The target is a DUF3194 domain-containing protein from the TACK group: METVEDIGLPELTSEQIEELCSVAEEAARKHVLSKVSPKRIESLNISVETEGTKPVTITVDVEVSLSPIMKNFNVEKLADEAVKEAFSSVEKYLRELKCQSEK

The starting binder is a nanobody, numbered sequentially along its chain: QVQLVESGGGLVQAGGSLRLSCAASESTLSKYYIGWFRQAPGPEREFVATIHWEFGLRYYRNSVKGRFTISRDNAKNTVYLQMNNMKPEDTAVYYCAARRVSSTPDFDYGDYWGQGTQVTVSS

The two are predicted to dock like this:
């Protein structure tokens, strides 16, 4: 007789949630700065919200405001790209965390 | 190889709510973002929201934040879009799309698409 288990994101501690938020924020910020000079950025707000405990759902939001001199720059696309980089980094973190917990 | 079927579209008054569903045929969705796009007459198709199936990572277009919520039901292989406080500018054909996680970083692209469902918001 085999036991059926839900395999998914492990329950995160508050310290792991803080580290996850830092991972997401750092990846998103790095991407934005790779595309746009800090001199041209009026504001950069990166928020990472978590909901639930098992499974935890995670919402990443990037808001970028650029200098008016950048009027032809596609800010929405830049934010989308930054979120994608944040997601890639978070996925790597979570897979590594999942692998460690199974040791 | 992923087939997507949308449902839940219709007519709603401004300020109202509507829930869209996207049922997926593929039993293994862990490699995908599943999300919603919409196309109104004139402007090009635009991204609305997406969810990473395995890890529950969610992202929203700014204009729908706080009004729309994306969620998933693992048992039914279904993604939902709860649309609250709807506005006439939300009127569009809504498409469900699946995008493989290791694809390009751009959210305005999907690997598989549903047929679309019409949503109309009357003033």
């Amino acid at each position: 007789m085999e036991t059926v288990e839900d395999i998914g994101l492990p329950e995160l501690t508050s310290e792991q949630i803080e580290e996850l938020c830092s991972v997401a924020e750092e990846a998103a910020r790095k991407h934005v700065l790779s595309k746009v000079s800090p001199k041209r950025i009026e504001s950069l707000n990166i928020s990472v919200e978590t909901e639930g405990t098992k499974p935890v759902t995670i919402t990443v939001d990037v808001e970028v405001s650029l200098s008016p001199i950048m009027k032809n720059f596609n800010v929405e696309k830049l934010a989308d790209e930054a979120v994608k980089e944040a997601f890639s980094s978070v996925e790597k973190y979570l897979r590594e965390l999942k692998c460690q917990s199974e040791k | 190889q992923v087939q997507l079927v949308e449902s839940g579209g219709g007519l709603v008054q401004a300020g109202g709510s509507l829930r869209l569903s996207c049922a997926a045929s593929e039993s293994t969705l862990s490699k995908y973002y599943i999300g919603w796009f919409r196309q109104a007459p004139g402007p090009e198709r635009e991204f609305v929201a997406t969810i990473h199936w395995e890890f529950g990572l969610r992202y929203y277009r700014n204009s729908v934040k706080g009004r729309f919520t994306i969620s998933r039901d693992n048992a039914k292989n279904t993604v939902y879009l709860q649309m609250n406080n709807m506005k006439p500018e939300d009127t569009a054909v809504y498409y469900c799309a699946a995008r493989r996680v290791s694809s390009t970083p751009d959210f305005d692209y999907g690997d598989y698409w549903g047929q679309g469902t019409q949503v109309t918001v009357s003033s």

The target site spans a strand, Thr57 to Asp61, and a neighboring helix, where hydrophobic Val83, Phe87, Val90 and Leu94 lie among charged residues. The nanobody approaches mainly through CDR2 and CDR3. All structures and binding effects here are computed predictions, not measurements. Each step mutates the parent sequence, meaning the best binder so far.

## Step 1: Position 59

What does Y59F do in CDR2?

Result: Predicted affinity is lower, and the parent sequence stays. Binder Tyr59 hydrogen-bonds to target Asp80 and rests against Val83 and Phe87. Phenylalanine lacks the hydroxyl and yields no reliable pose, suggesting that this bond helps anchor the ring.

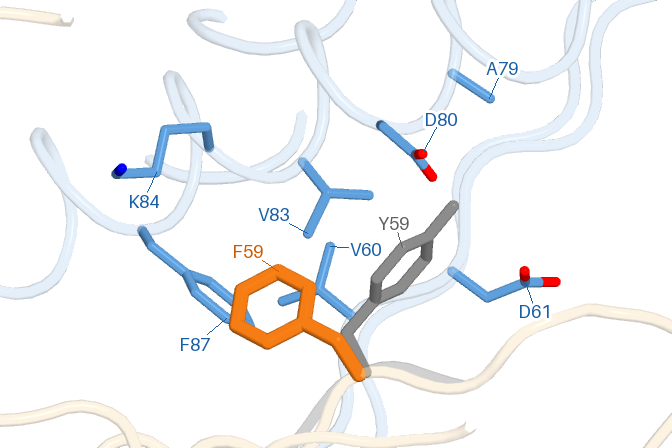
Y59F is overlaid on the parent's pose near target Asp80, Val83 and Phe87, with the old side chain gray, the new one orange and target residues blue. The close-ups each come from a single predicted structure, whose polar contacts are dashed; some don't hold up in repeat predictions, and the text doesn't count them.

## Step 2: Positions 31 and 34

How does K31N+I34M fare in CDR1?

Result: The rank is essentially unchanged, so neither mutation is kept. Neither position touches the target consistently, before or after, although binder Arg58 loses its packing against target Thr59.

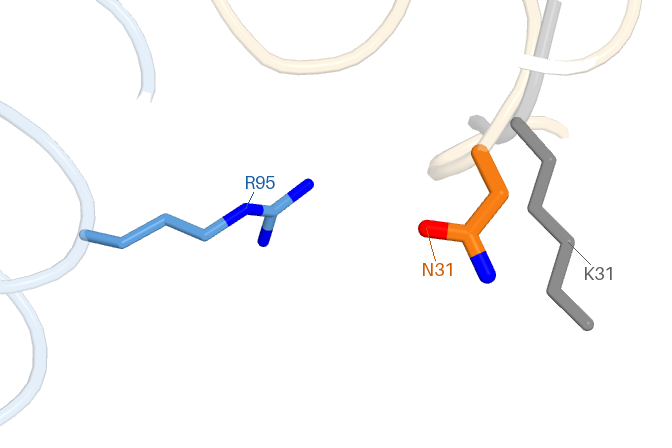
K31N is shown with target Arg95.

## Step 3: Positions 57 and 59

What happens with L57Y+Y59F in CDR2?

Result: The pair ranks far worse, has no dependable pose and is dropped. Binder Leu57 normally nestles among target Ile58, Phe87 and Val90. Since Y59F alone costs less, tyrosine probably adds harm by crowding this hydrophobic patch.

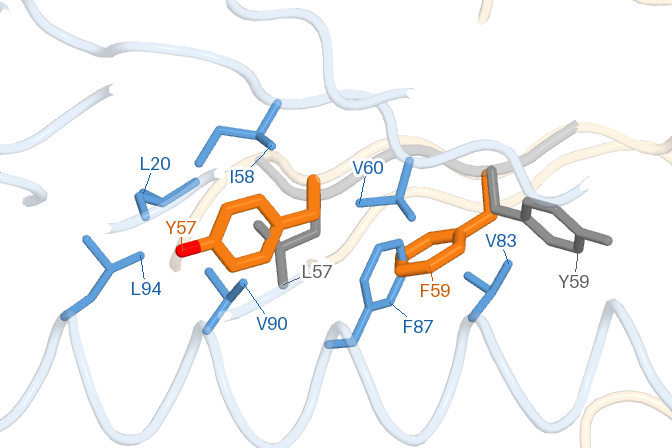
L57Y+Y59F is overlaid on the parent's pose near target Ile58, Val83, Phe87 and Val90.

## Step 4: Position 58

How does R58T affect the ranking?

Result: It ranks higher and becomes the parent sequence. Binder Thr58 gives up arginine's salt bridge to target Glu51 but keeps the backbone hydrogen bonds to Ile58 and Val60 and a hydrogen bond to Thr59. It now leans on target Thr57, while binder Arg72 reaches target Pro55. Threonine favors strand geometry, which may steady the backbone pairing.

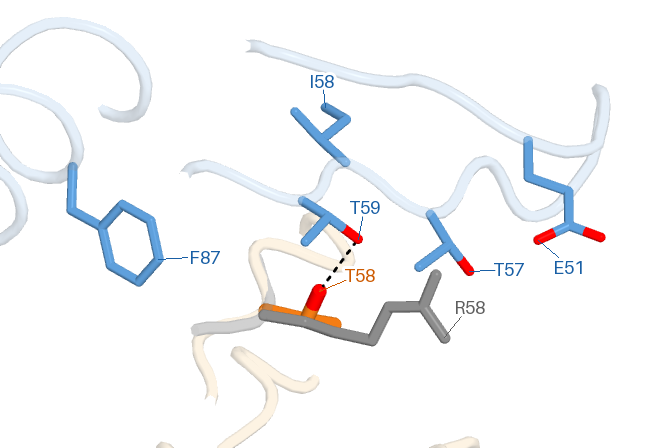
R58T is shown with target Glu51, Thr57, Ile58 and Thr59.

## Step 5: Position 57

What follows from L57P?

Result: Predicted affinity is much lower, and the mutation is discarded. Leucine's contacts with target Ile58 and Phe87 give way to an uncertain pose. Proline is shorter and restricts the backbone, probably disturbing the strand pairing on either side.

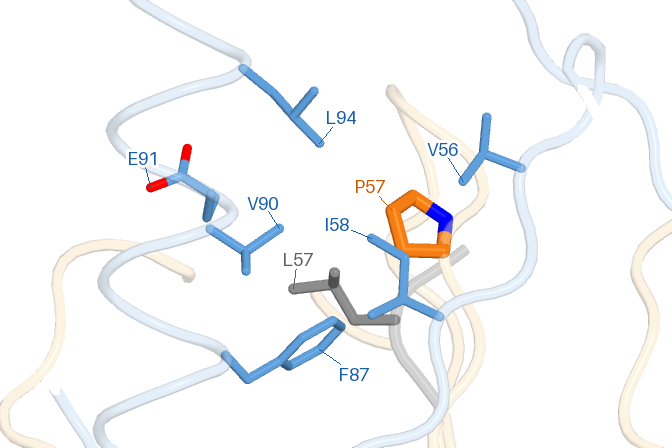
L57P is shown with target Ile58, Phe87 and Val90.

## Step 6: Positions 33 and 108

What about Y33N+D108Y, in CDR1 and CDR3?

Result: The variant ranks lower and is set aside. Binder Tyr33 lies against target Phe87, whereas Asn33 only grazes Glu91. Binder Tyr108 trades aspartate's faint contact with target Lys84 for a hydrogen bond to Asp80. The nanobody moves and loses backbone bonds to the target strand; either mutation could be responsible.

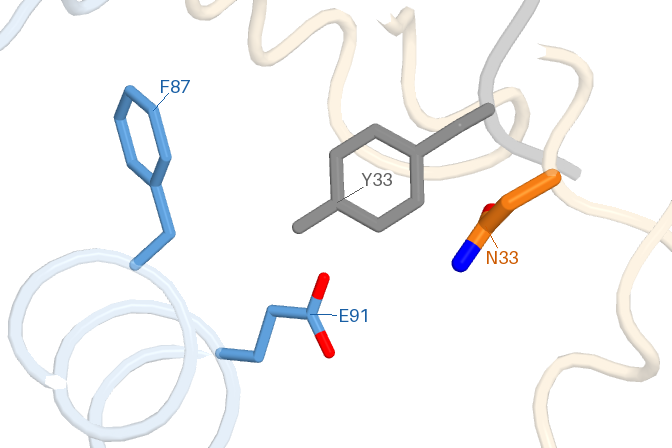
Y33N is shown with target Phe87 and Glu91.

## Step 7: Positions 52 and 58

Where does H52S+T58F rank?

Result: It ranks much lower, leaving the parent sequence in place. Binder Ser52 hydrogen-bonds to target Glu91, which histidine only brushes. Binder Phe58 still touches target Thr57, but its backbone bonds to Ile58 and Val60 vanish as the nanobody repositions. Lost strand pairing plausibly explains the drop, though neither mutation is isolated.

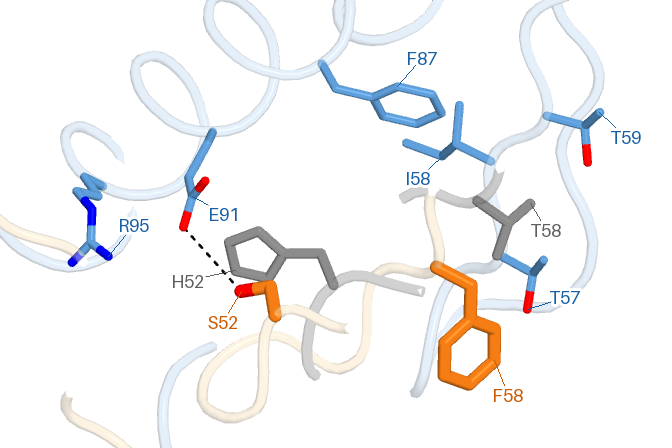
H52S+T58F is shown with target Thr57, Ile58, Thr59 and Glu91.

## Step 8: Position 55

What does F55W do in CDR2?

Result: It is predicted to diminish binding greatly and is not kept. Like phenylalanine, tryptophan contacts target Leu9, Glu91, Leu94 and Arg95. However, the binder is displaced, losing backbone bonds to target Ile58 and Val60 and its Glu54 salt bridge to target Arg95. The larger ring seemingly fits only at its neighbors' expense.

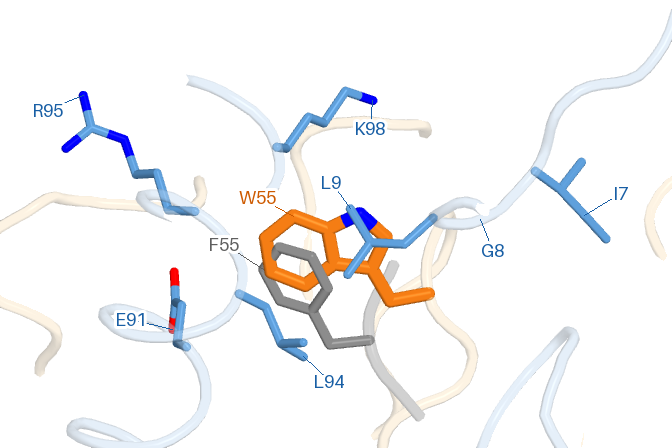
F55W is shown with target Leu9, Glu91, Leu94 and Arg95.

## Step 9: Position 28

How does T28H fare in CDR1?

Result: The ranking holds about level, and the parent sequence stays. Neither side chain makes lasting contact with the target. Binder His52 and Pro105 gain packing against target Glu91 and Lys84, respectively, without evident benefit.

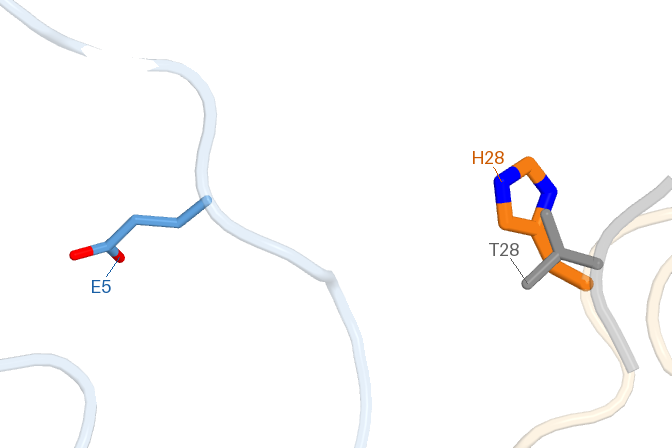
T28H is shown with target Glu5.

## Step 10: Positions 104 and 109

What happens with T104S+Y109G in CDR3?

Result: Predicted affinity is higher, and both mutations carry forward. Neither old residue engages the target consistently; afterward, binder Ser104 just skims target Lys84 and Gly109 stays clear. These contacts do not explain the gain, and neither mutation can be credited alone.

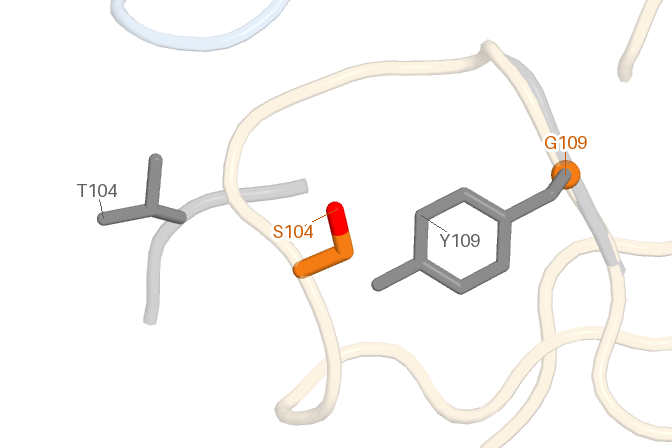
T104S+Y109G is shown with the old binder overlaid on the new pose and no target residue close enough to draw.

## Step 11: Positions 55 and 59

What follows from F55Y+Y59R?

Result: The combination ranks far worse and is dropped. It alters the binder rings that lie against target Leu94 and Phe87, and no trustworthy pose emerges. Arginine could in principle pair with target Asp80, but may cover the adjacent hydrophobic surface poorly.

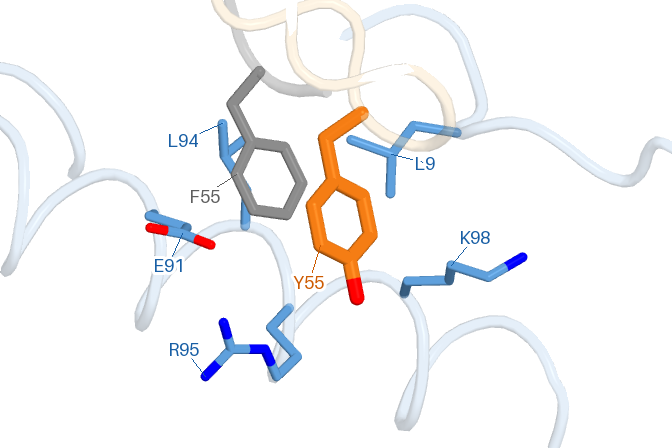
F55Y is shown with target Leu9, Glu91, Leu94 and Arg95.

## Step 12: Position 57

How does L57E compare with the parent sequence?

Result: Predicted affinity falls sharply, so leucine stays. The variant's placement is unresolved. Glutamate would bury a charge among target Ile58, Phe87 and Val90, close to acidic Glu91, which is probably costly.

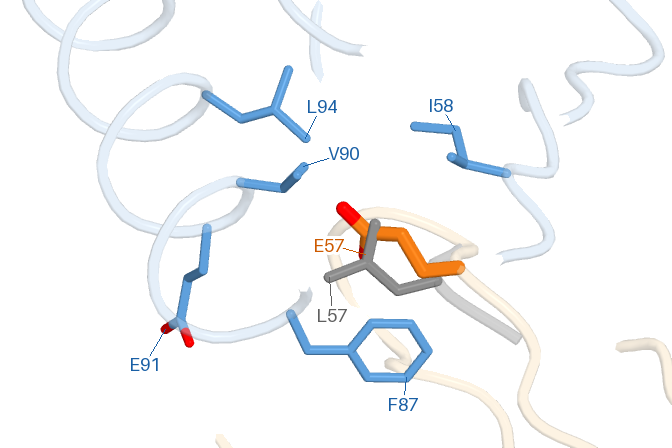
L57E is overlaid on the parent's pose near target Ile58, Phe87, Val90 and Glu91.

## Step 13: Position 101

What does V101P do in CDR3?

Result: It is predicted to boost binding and joins the parent sequence. Proline, like valine, makes only glancing contact with target Glu91, but binder Tyr33 gains a hydrogen bond to that glutamate. A stiffer CDR3 may help position the tyrosine.

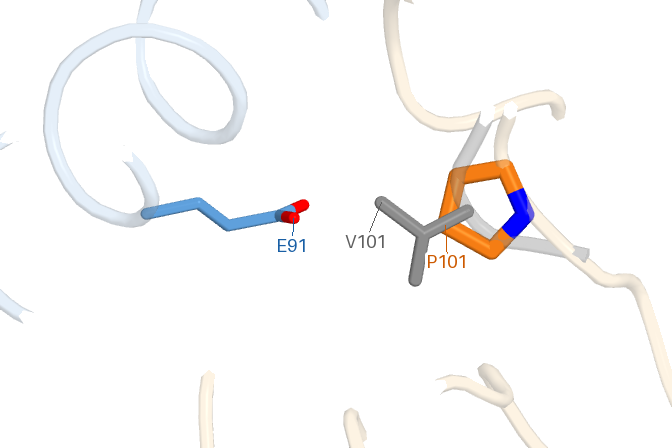
V101P is shown with target Glu91.

## Step 14: Position 52

Where does H52D rank?

Result: It ranks far lower and is discarded. Binder His52 lightly touches target Glu91 and Arg95; aspartate holds neither. The nanobody resettles, losing hydrogen bonds to target Val60 and Asp80 despite a new salt bridge from its Arg99 to target Glu91. Repulsion between Asp52 and that glutamate may drive the movement.

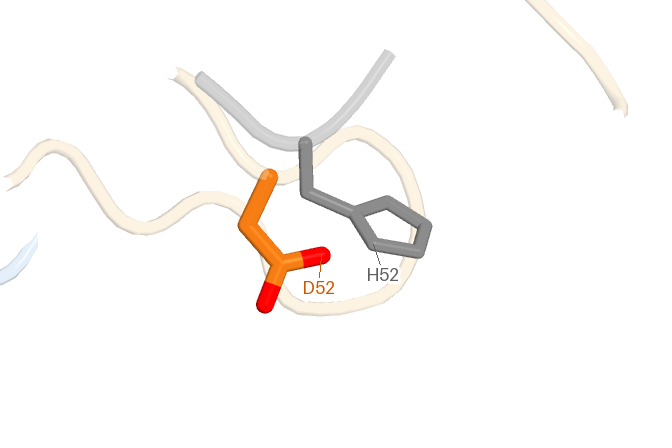
H52D is shown with the old binder overlaid on the new pose and no target residue close enough to draw.

## Step 15: Position 55

What about F55Y alone?

Result: Predicted affinity is lower, so phenylalanine remains. Tyrosine keeps contact with target Leu9, Glu91 and Leu94, but both it and binder Glu54 lose target Arg95. Together with F55W, this suggests little room beyond a plain phenyl ring.

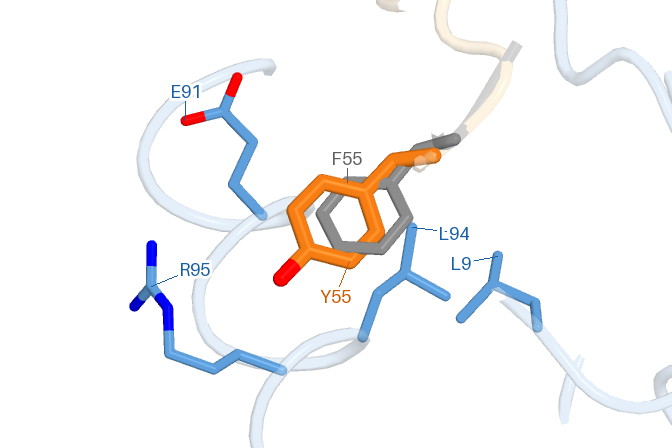
F55Y is shown with target Leu9, Glu91, Leu94 and Arg95.

## Step 16: Position 59

How does Y59L fare?

Result: The variant ranks much worse and is not adopted. Leucine still meets target Val83 and Phe87 but loses Asp80, and the binder's backbone bond to target Val60 also goes. With Y59F, this implies that the position needs both tyrosine's reach and its hydroxyl.

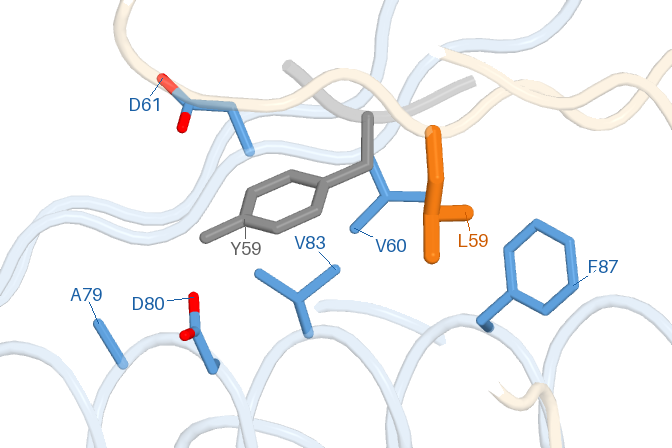
Y59L is shown with target Val60, Asp80, Val83 and Phe87.

## The best design and what the target wants

The best design carries R58T+V101P+T104S+Y109G and ranks far better than the start, with a confidently modelled interface: QVQLVESGGGLVQAGGSLRLSCAASESTLSKYYIGWFRQAPGPEREFVATIHWEFGLTYYRNSVKGRFTISRDNAKNTVYLQMNNMKPEDTAVYYCAARRPSSSPDFDGGDYWGQGTQVTVSS

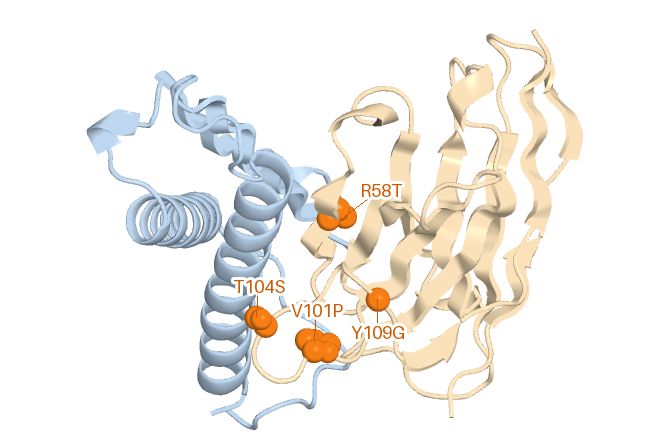
The final complex shows the target in pale blue, the binder in pale orange and the changed side chains as orange spheres.

The predictions favor a CDR2 that pairs with the target strand, with binder Gly56 and Thr58 bonding to the backbone of target Ile58 and Val60. At binder position 58, threonine outranks arginine. Three binder side chains appear to carry the hydrophobic fit: a plain phenyl ring at 55 against target Leu9 and Leu94, leucine at 57 against target Ile58, Phe87 and Val90, and tyrosine at 59, covering target Val83 and Phe87 while bonding to Asp80.

Around this core, binder Tyr33 and Phe107 also meet target Phe87, and proline is favored at 101. Acidic binder residues complement the helix: Glu54 pairs with target Arg95 and Lys98, and Asp106 and Asp108 with target Lys84.

The predictions argue against larger rings at binder position 55, proline, negative charge and probably extra bulk at 57, loss of the hydroxyl at 59, and aspartate at 52. Above all, they favor preserving the strand pairing, since new contacts elsewhere repeatedly fail to make up for its loss.